User: How does this nanobody sit on its target, an antibiotic biosynthesis monooxygenase from the Pseudomonas aeruginosa group?

Target: MPALNPASHVVSIRARRGQSQLLGQRLHALALLGRAVPGCLRYEVSQAGEDADLWLIHSAWSDEDALLAHLCGEAQRVFAEVLWQALAATLEIEERIL

Starting design: EVQLVESGGGVVQPGRSLRLSCAASGFTFSDYYMHWVRQAPGKGLEWIGWISHRGRTAYNPSLKSLVTISRDDSTNTLYLQMNSLRAEDTAIYYCARAKGPLPFTSDAYWGKGTLVTVSS

Co-folded model of the target and the binder:
């Protein structure tokens, strides 16, 4: 039975002071990689309203396994990197289906 | 109140195996994803893998053949088995509790780590 239960995943990431543009570049690069993952239906990176330091990643996936493949691959590396390089102050999962 | 205490670190020769433990307390261990993450001297954090609350595992593809993660919910203990250790595996090894497959969220809780030194 093909999966008809799309998984949605929302991550919010707060840039450290002065780092929002570079953080955004890293997140847009991740989005390009994420869109190439089999099962990715949408992968969008945006700034949150009037808060230029708050970035949102909204992604939708054909099933949970597709989302997990992404999270275990490039997403893990990029998220570790932005925290290690002090580009991000916080990272929160706002919505997930797992 | 929440505690994660890693143990089993130390000096080990290249080519050997090592098993690390993470003793958990202060929360319902069986409800959480548990992660292993390491940090080599002067490097960033490297995610090793997770084991879900249901026992499913996933690993960093670059380490997949060298590591195995297991959990024992009856003793609230997380394990990391590492084989064929190399000098590049020298690092502080952390266990982390998280609600899902990402250990880098602000709601995650991290242990203090245990040092593994691979040296001839």
């Amino acid at each position: 039975m093909p999966a008809l239960n799309p998984a949605s995943h929302v991550v919010s990431i707060r840039a450290r002071r002065g780092q929002s543009q570079l953080l955004g570049q890293r997140l847009h690069a991740l989005a390009l990689l994420g869109r190439a993952v089999p099962g990715c239906l949408r992968y969008e990176v945006s700034q949150a309203g009037e808060d230029a330091d708050l970035w949102l990643i909204h992604s939708a996936w054909s099933d949970e396994d597709a989302l997990l493949a992404h999270l275990c691959g490039e997403a893990q590396r990029v998220f570790a990197e932005v925290l290690w390089q002090a580009l991000a102050a916080t990272l929160e999962i706002e919505e997930r289906i797992l | 109140e929440v505690q994660l205490v890693e143990s089993g670190g130390g000096v080990v020769q290249p080519g050997r195996s090592l098993r690390l433990s993470c003793a958990a307390s202060g929360f319902t261990f069986s409800d959480y994803y548990m992660h292993w993450v390491r940090q080599a001297p002067g490097k960033g954090l490297e995610w090793i893998g997770w084991i879900s609350h249901r026992g499913r595992t996933a690993y960093n593809p670059s380490l997949k053949s060298l590591v195995t993660i297991s959990r024992d919910d009856s003793t609230n203990t997380l394990y990391l088995q590492m084989n064929s250790l190399r000098a590049e595996d020298t690092a502080i090894y952390y266990c982390a509790r998280a609600k899902g497959p990402l250990p880098f969220t602000s709601d995650a809780y991290w242990g203090k780590g245990t040092l593994v030194t691979v040296s001839s």

Reply: All structures and outcomes here are computed, not measured. Numbering runs sequentially along each chain, with no antibody scheme.

The binder's CDR3 loop lays P101, L102 and F104 against target helices, while T105 and S106 meet a target strand at L91 to I93. Binder D107 lies near the like-charged target E92. Framework W47 and CDR2 residues W50 and A58 gather around target C72, and CDR2's R56 forms a salt bridge with target D65.

User: Taking that as the working design, what does S106P do?

Reply: Binder S106 hydrogen-bonds to target E92 and, backbone to backbone, to L91. Proline is predicted to weaken binding greatly, and no reliable pose emerges. It lacks both a backbone NH and a hydroxyl, so it probably cannot pair with the strand in the same way.

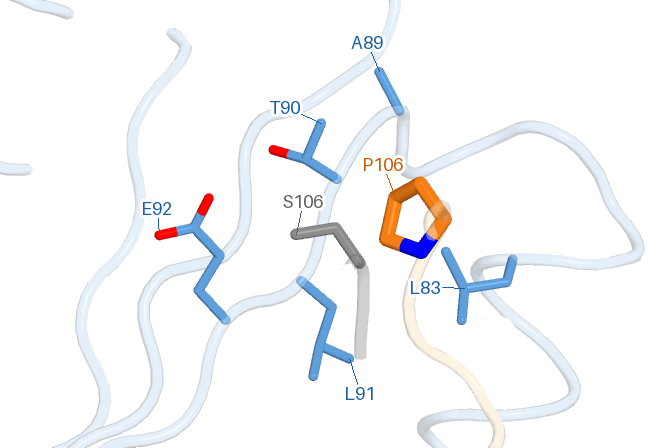
S106P near target L91 and E92, with the old side chain gray, the new one orange and target residues blue. Each close-up shows one of several predicted models, with close polar atoms joined by dashes; the description keeps to bonds found in a majority of the models.

User: What about F104L?

Reply: Binder F104 rests on A80 and L83 in a target helix. The mutation is predicted to impair binding severely. The pose becomes uncertain, but leucine may be too small to replace the ring.

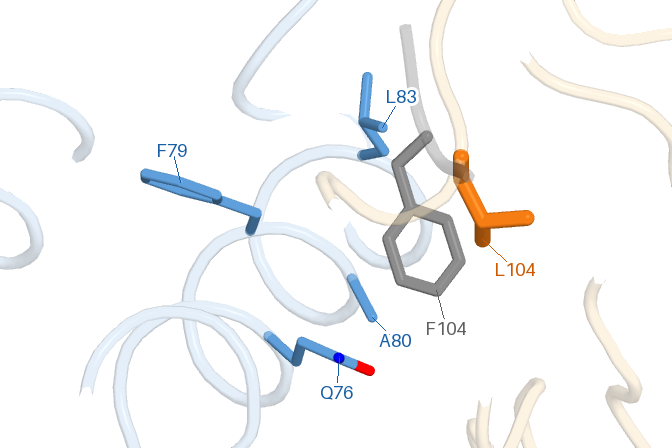
F104L beside target Q76, F79, A80 and L83.

User: And G100E?

Reply: G100, in CDR3, has no stable target contact. Glutamate is predicted to strengthen binding and joins the working design. It lies against target I93 and forms a salt bridge with R96, which likely explains the gain, since glycine has no side chain to reach either. Binder T105 also picks up target E92, while binder L102 leaves I93.

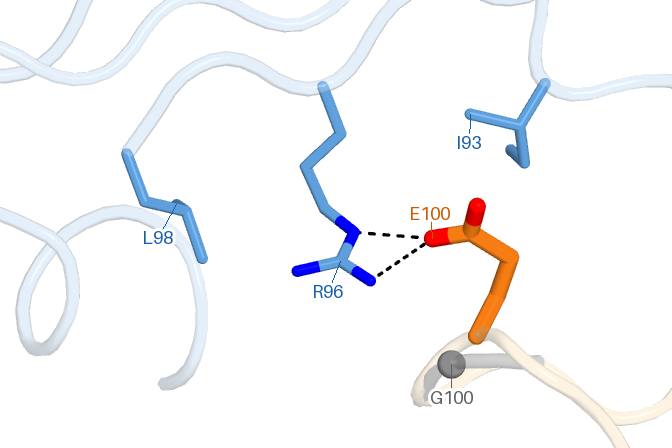
G100E with target I93, R96 and L98.

User: How does S106R fare?

Reply: The serine still bonds to target L91 and E92, and replacing it is predicted to diminish binding sharply. Arginine touches target T90 and forms a salt bridge with E92, but the backbone bond to L91 disappears. A close fit to the strand seems to matter more than opposite charges.

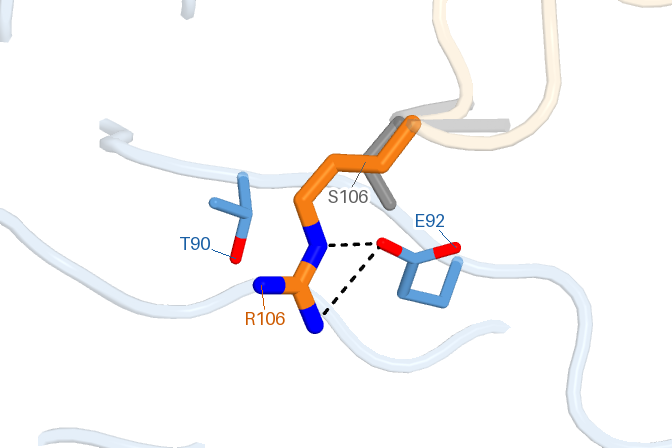
S106R with target T90 and E92.

User: What happens with T105K, next door?

Reply: Binder T105 lies along target L91, E92 and I93. Lysine is predicted to weaken binding greatly and leaves the pose unresolved. A long, charged side chain may fit poorly against this partly hydrophobic strand.

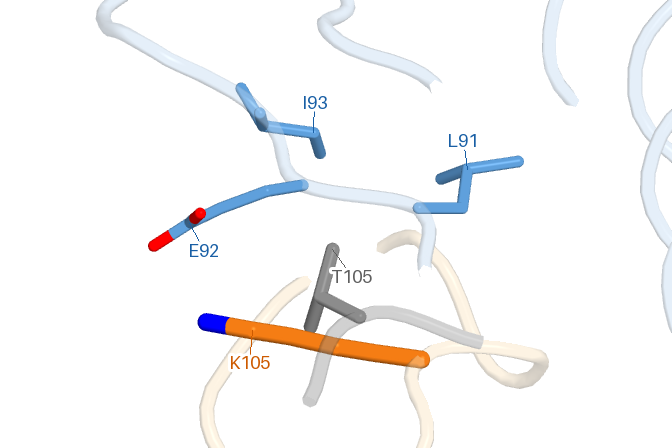
T105K beside target L91, E92 and I93.

User: What does F104Y do?

Reply: It adds a hydroxyl to the ring that meets target A80 and L83. This is predicted to improve binding, so the working design becomes G100E/F104Y. Tyrosine keeps those contacts, adds target F79 and Q76, and hydrogen-bonds to Q76, plausibly anchoring the ring on the helix. Binder D107 also no longer sits close to target E92, which may ease repulsion.

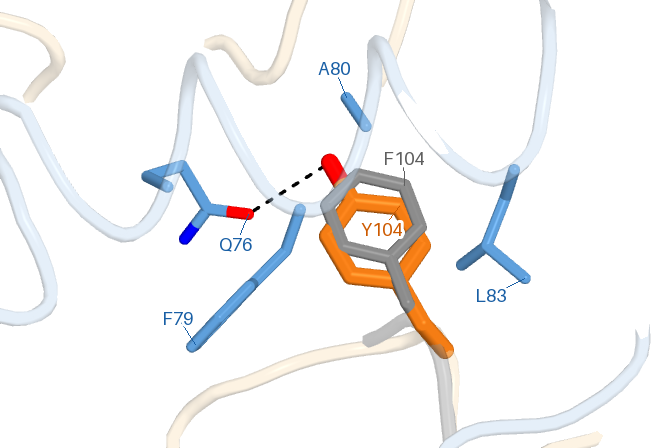
F104Y with target Q76, F79, A80 and L83.

User: And H53S, in CDR2?

Reply: H53 makes no lasting contact with the target. Predicted binding is about the same, and the mutation is not kept. Binder L102 gains target Q76, but the serine stays out of the interface, probably why it matters little.

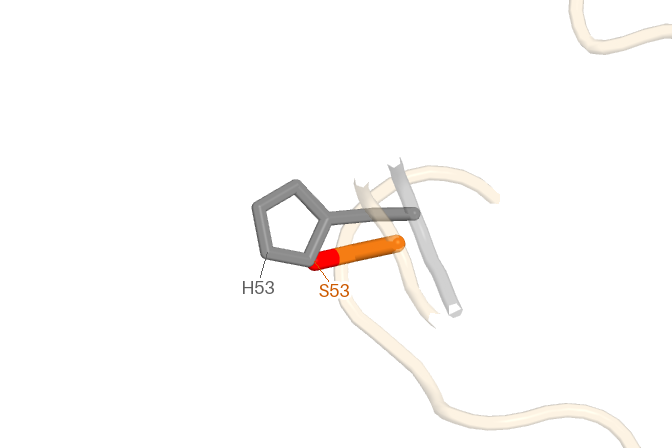
H53S, with no target residue near enough to draw.

User: What about P103N?

Reply: P103, in CDR3, only grazes target Q76. Asparagine is predicted to impair binding severely, with no dependable pose. So slight a contact cannot explain that; proline's rigid ring may hold the loop in shape for its neighbours.

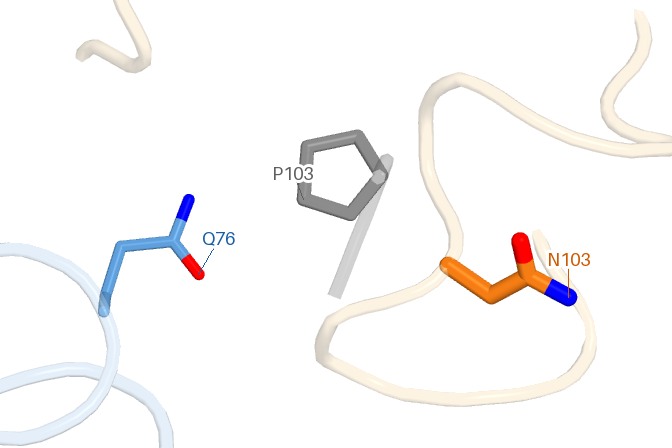
P103N near target Q76.

User: How does Y33T turn out?

Reply: Y33, in CDR1, just brushes target R96. The change is predicted to diminish binding. Threonine has no stable contact, while around target Q76, binder P101 gains a backbone hydrogen bond and Y104 loses its packing. These small shifts offer no clear cause.

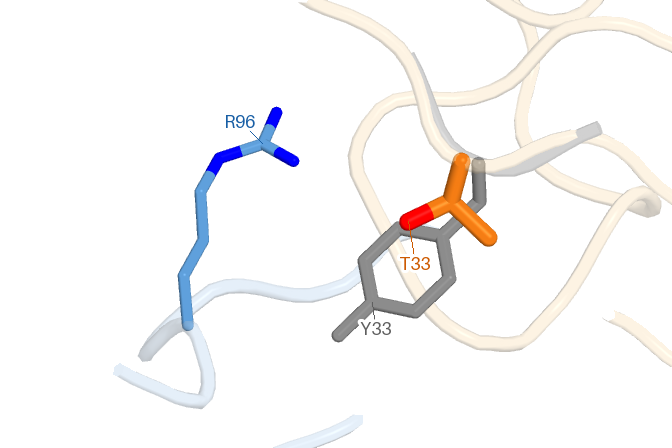
Y33T near target R96.

User: What if a trial combines L102Y/T105L/S106I?

Reply: In the working design, L102 touches target F79, T105 lies along the target strand, and S106 makes hydrogen bonds, including a backbone one, with target E92. Together the mutations are predicted to weaken binding greatly, and the binder cannot be placed reliably. Extra bulk and lost hydrogen bonds could both contribute, but no single mutation can be blamed.

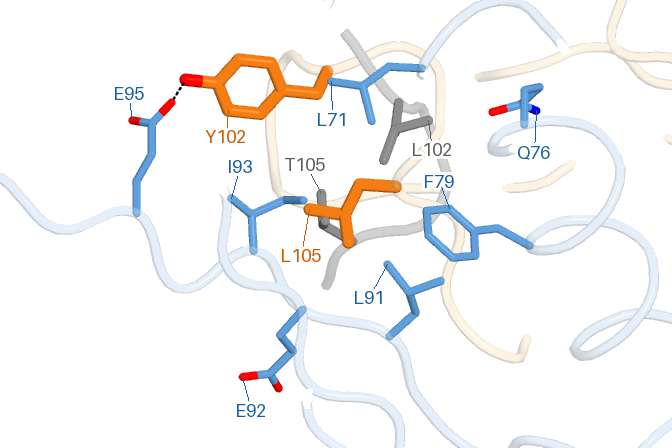
L102Y/T105L with target residues including F79, L91, E92 and I93.

User: And R56K/L102F/Y104W?

Reply: Binder R56 pairs with target D65, L102 meets target F79, and Y104 covers target Q76, F79, A80 and L83. This set is predicted to impair binding. Lysine keeps the salt bridge, tryptophan keeps a hydrogen bond to Q76, and phenylalanine adds target L71, L91 and I93. However, binder W50 loses target L68, and S106 loses its backbone bond to target E92. The larger rings may unsettle the fit elsewhere, though the effects cannot be separated.

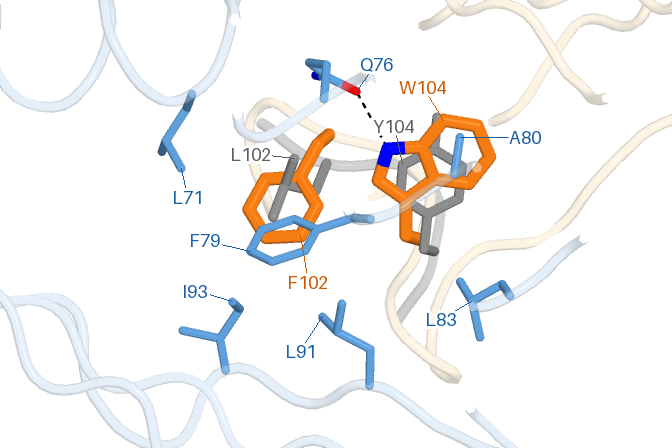
L102F/Y104W with target residues including L71, Q76, F79 and I93.

User: What does Y59W/L102N/Y104R give?

Reply: Y59, in CDR2, scarcely reaches target C72, while binder L102 and Y104 share target F79, with Y104 also bonding to target Q76. The combination is predicted to diminish binding drastically, and no trustworthy pose results. Polar and charged side chains likely suit this largely hydrophobic patch poorly, although Y59W may also contribute.

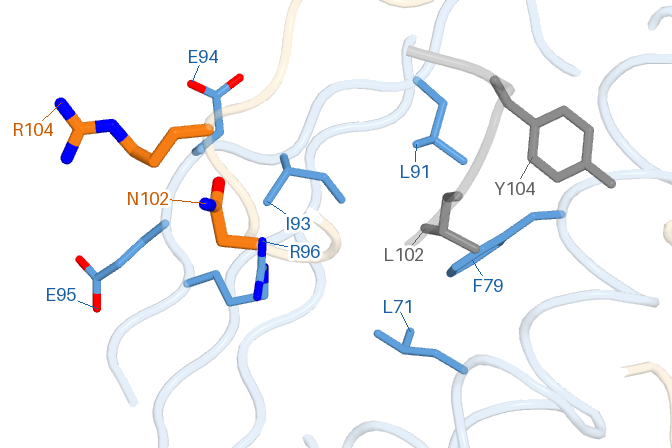
L102N/Y104R laid onto the earlier design's pose, with target residues including L71, F79, L91 and I93.

User: How about H53S/L102I/A108S?

Reply: Binder L102 contacts target F79, whereas H53 and CDR3's A108 have no steady partners. The trio is predicted to boost binding, and all three enter the working design. Isoleucine keeps F79 and adds target I93, and neither serine engages the target. With H53S neutral alone, a better hydrophobic fit at 102 is plausible, but nothing separates L102I from A108S.

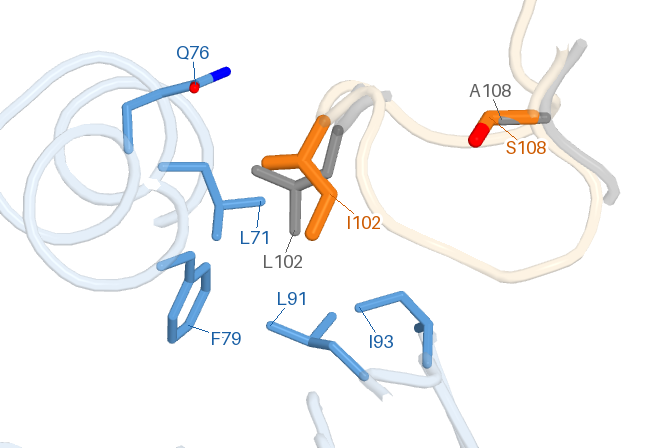
L102I/A108S with target L71, Q76, F79, L91 and I93.

User: What comes of R56Y/E100D/S106N?

Reply: Binder R56 and E100 form salt bridges with target D65 and R96, respectively, and S106 bonds to target E92. These mutations are predicted to weaken binding greatly. The pose shifts, and tyrosine gives up D65, merely skimming target Q76. Aspartate retains target I93 and R96 and adds a hydrogen bond to H9, while asparagine bonds to I93's backbone instead of E92. The lost salt bridge or altered strand pairing may be responsible, but neither is isolated.

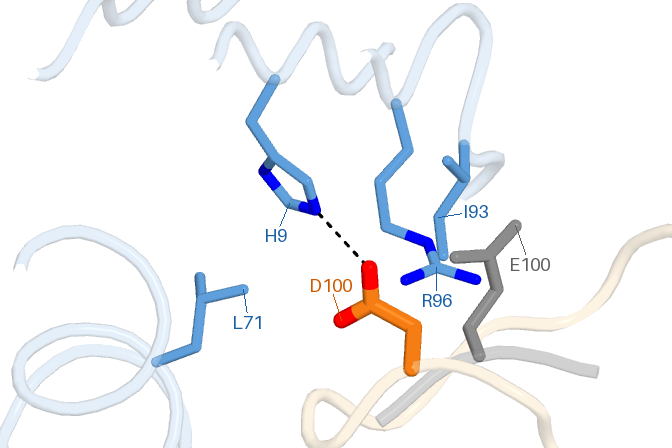
E100D with target H9, L71, I93 and R96.

User: And D107G?

Reply: D107, in CDR3, has no consistent target contact in the working design. Binding is predicted to stay much the same, so aspartate remains. Glycine makes no contact either, suggesting this side chain contributes little.

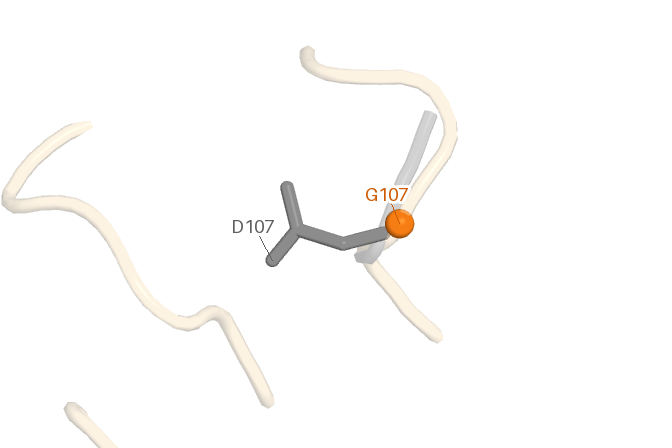
D107G, with no target residue close enough to show.

User: What does Y33D do?

Reply: Binder Y33 still lightly touches target R96. Predicted binding is essentially unchanged, and the working design keeps tyrosine. Aspartate forms no stable contact, despite the nearby positive charge. Elsewhere, binder R56 and A58 gain target L68 and C72, and binder I102 trades target I93 for L71. The contacts do not explain why aspartate is tolerated and threonine is not.

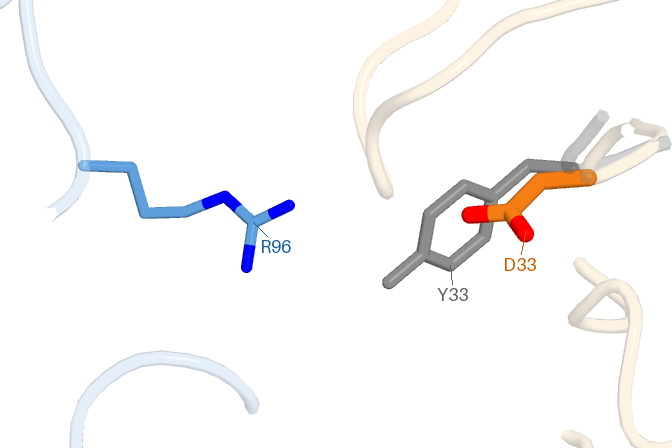
Y33D near target R96.

User: Which design is best overall?

Reply: H53S/G100E/L102I/F104Y/A108S is predicted to strengthen binding greatly over the start, and its interface is modelled with confidence.

Final design: EVQLVESGGGVVQPGRSLRLSCAASGFTFSDYYMHWVRQAPGKGLEWIGWISSRGRTAYNPSLKSLVTISRDDSTNTLYLQMNSLRAEDTAIYYCARAKEPIPYTSDSYWGKGTLVTVSS

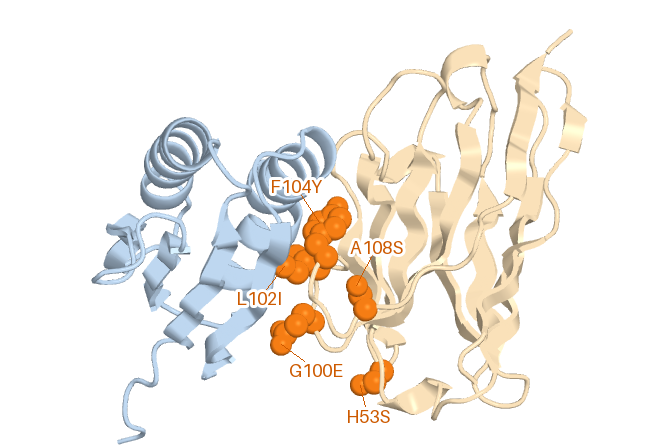
The final complex, with the target pale blue, the binder pale orange and side chains that differ from the start as orange spheres.

User: What does this target want from a binder?

Reply: The predictions favor a CDR3 that spans the target's helices and strand. That means glutamate at 100 for target R96, a hydrophobic residue such as isoleucine at 102 for target F79 and I93, and tyrosine at 104 to cover the helix and bond to target Q76. Binder P101 meets target L68 and Q76, P103 probably shapes the loop, and small, polar T105 and S106 fit the strand around target E92. Outside the loop, binder W47 and W50 cover target C72, Q39 meets target W84, and R56 supplies a positive charge for target D65.

The predictions disfavor proline or arginine at 106, lysine at 105, leucine at 104, asparagine at 103 and threonine at 33. Less certainly, since the evidence comes from combined mutations, they also disfavor aromatic or polar residues at 102 and losing the charge at 56. Added contacts do not appear to pay when the backbone bonding to the target strand is disturbed.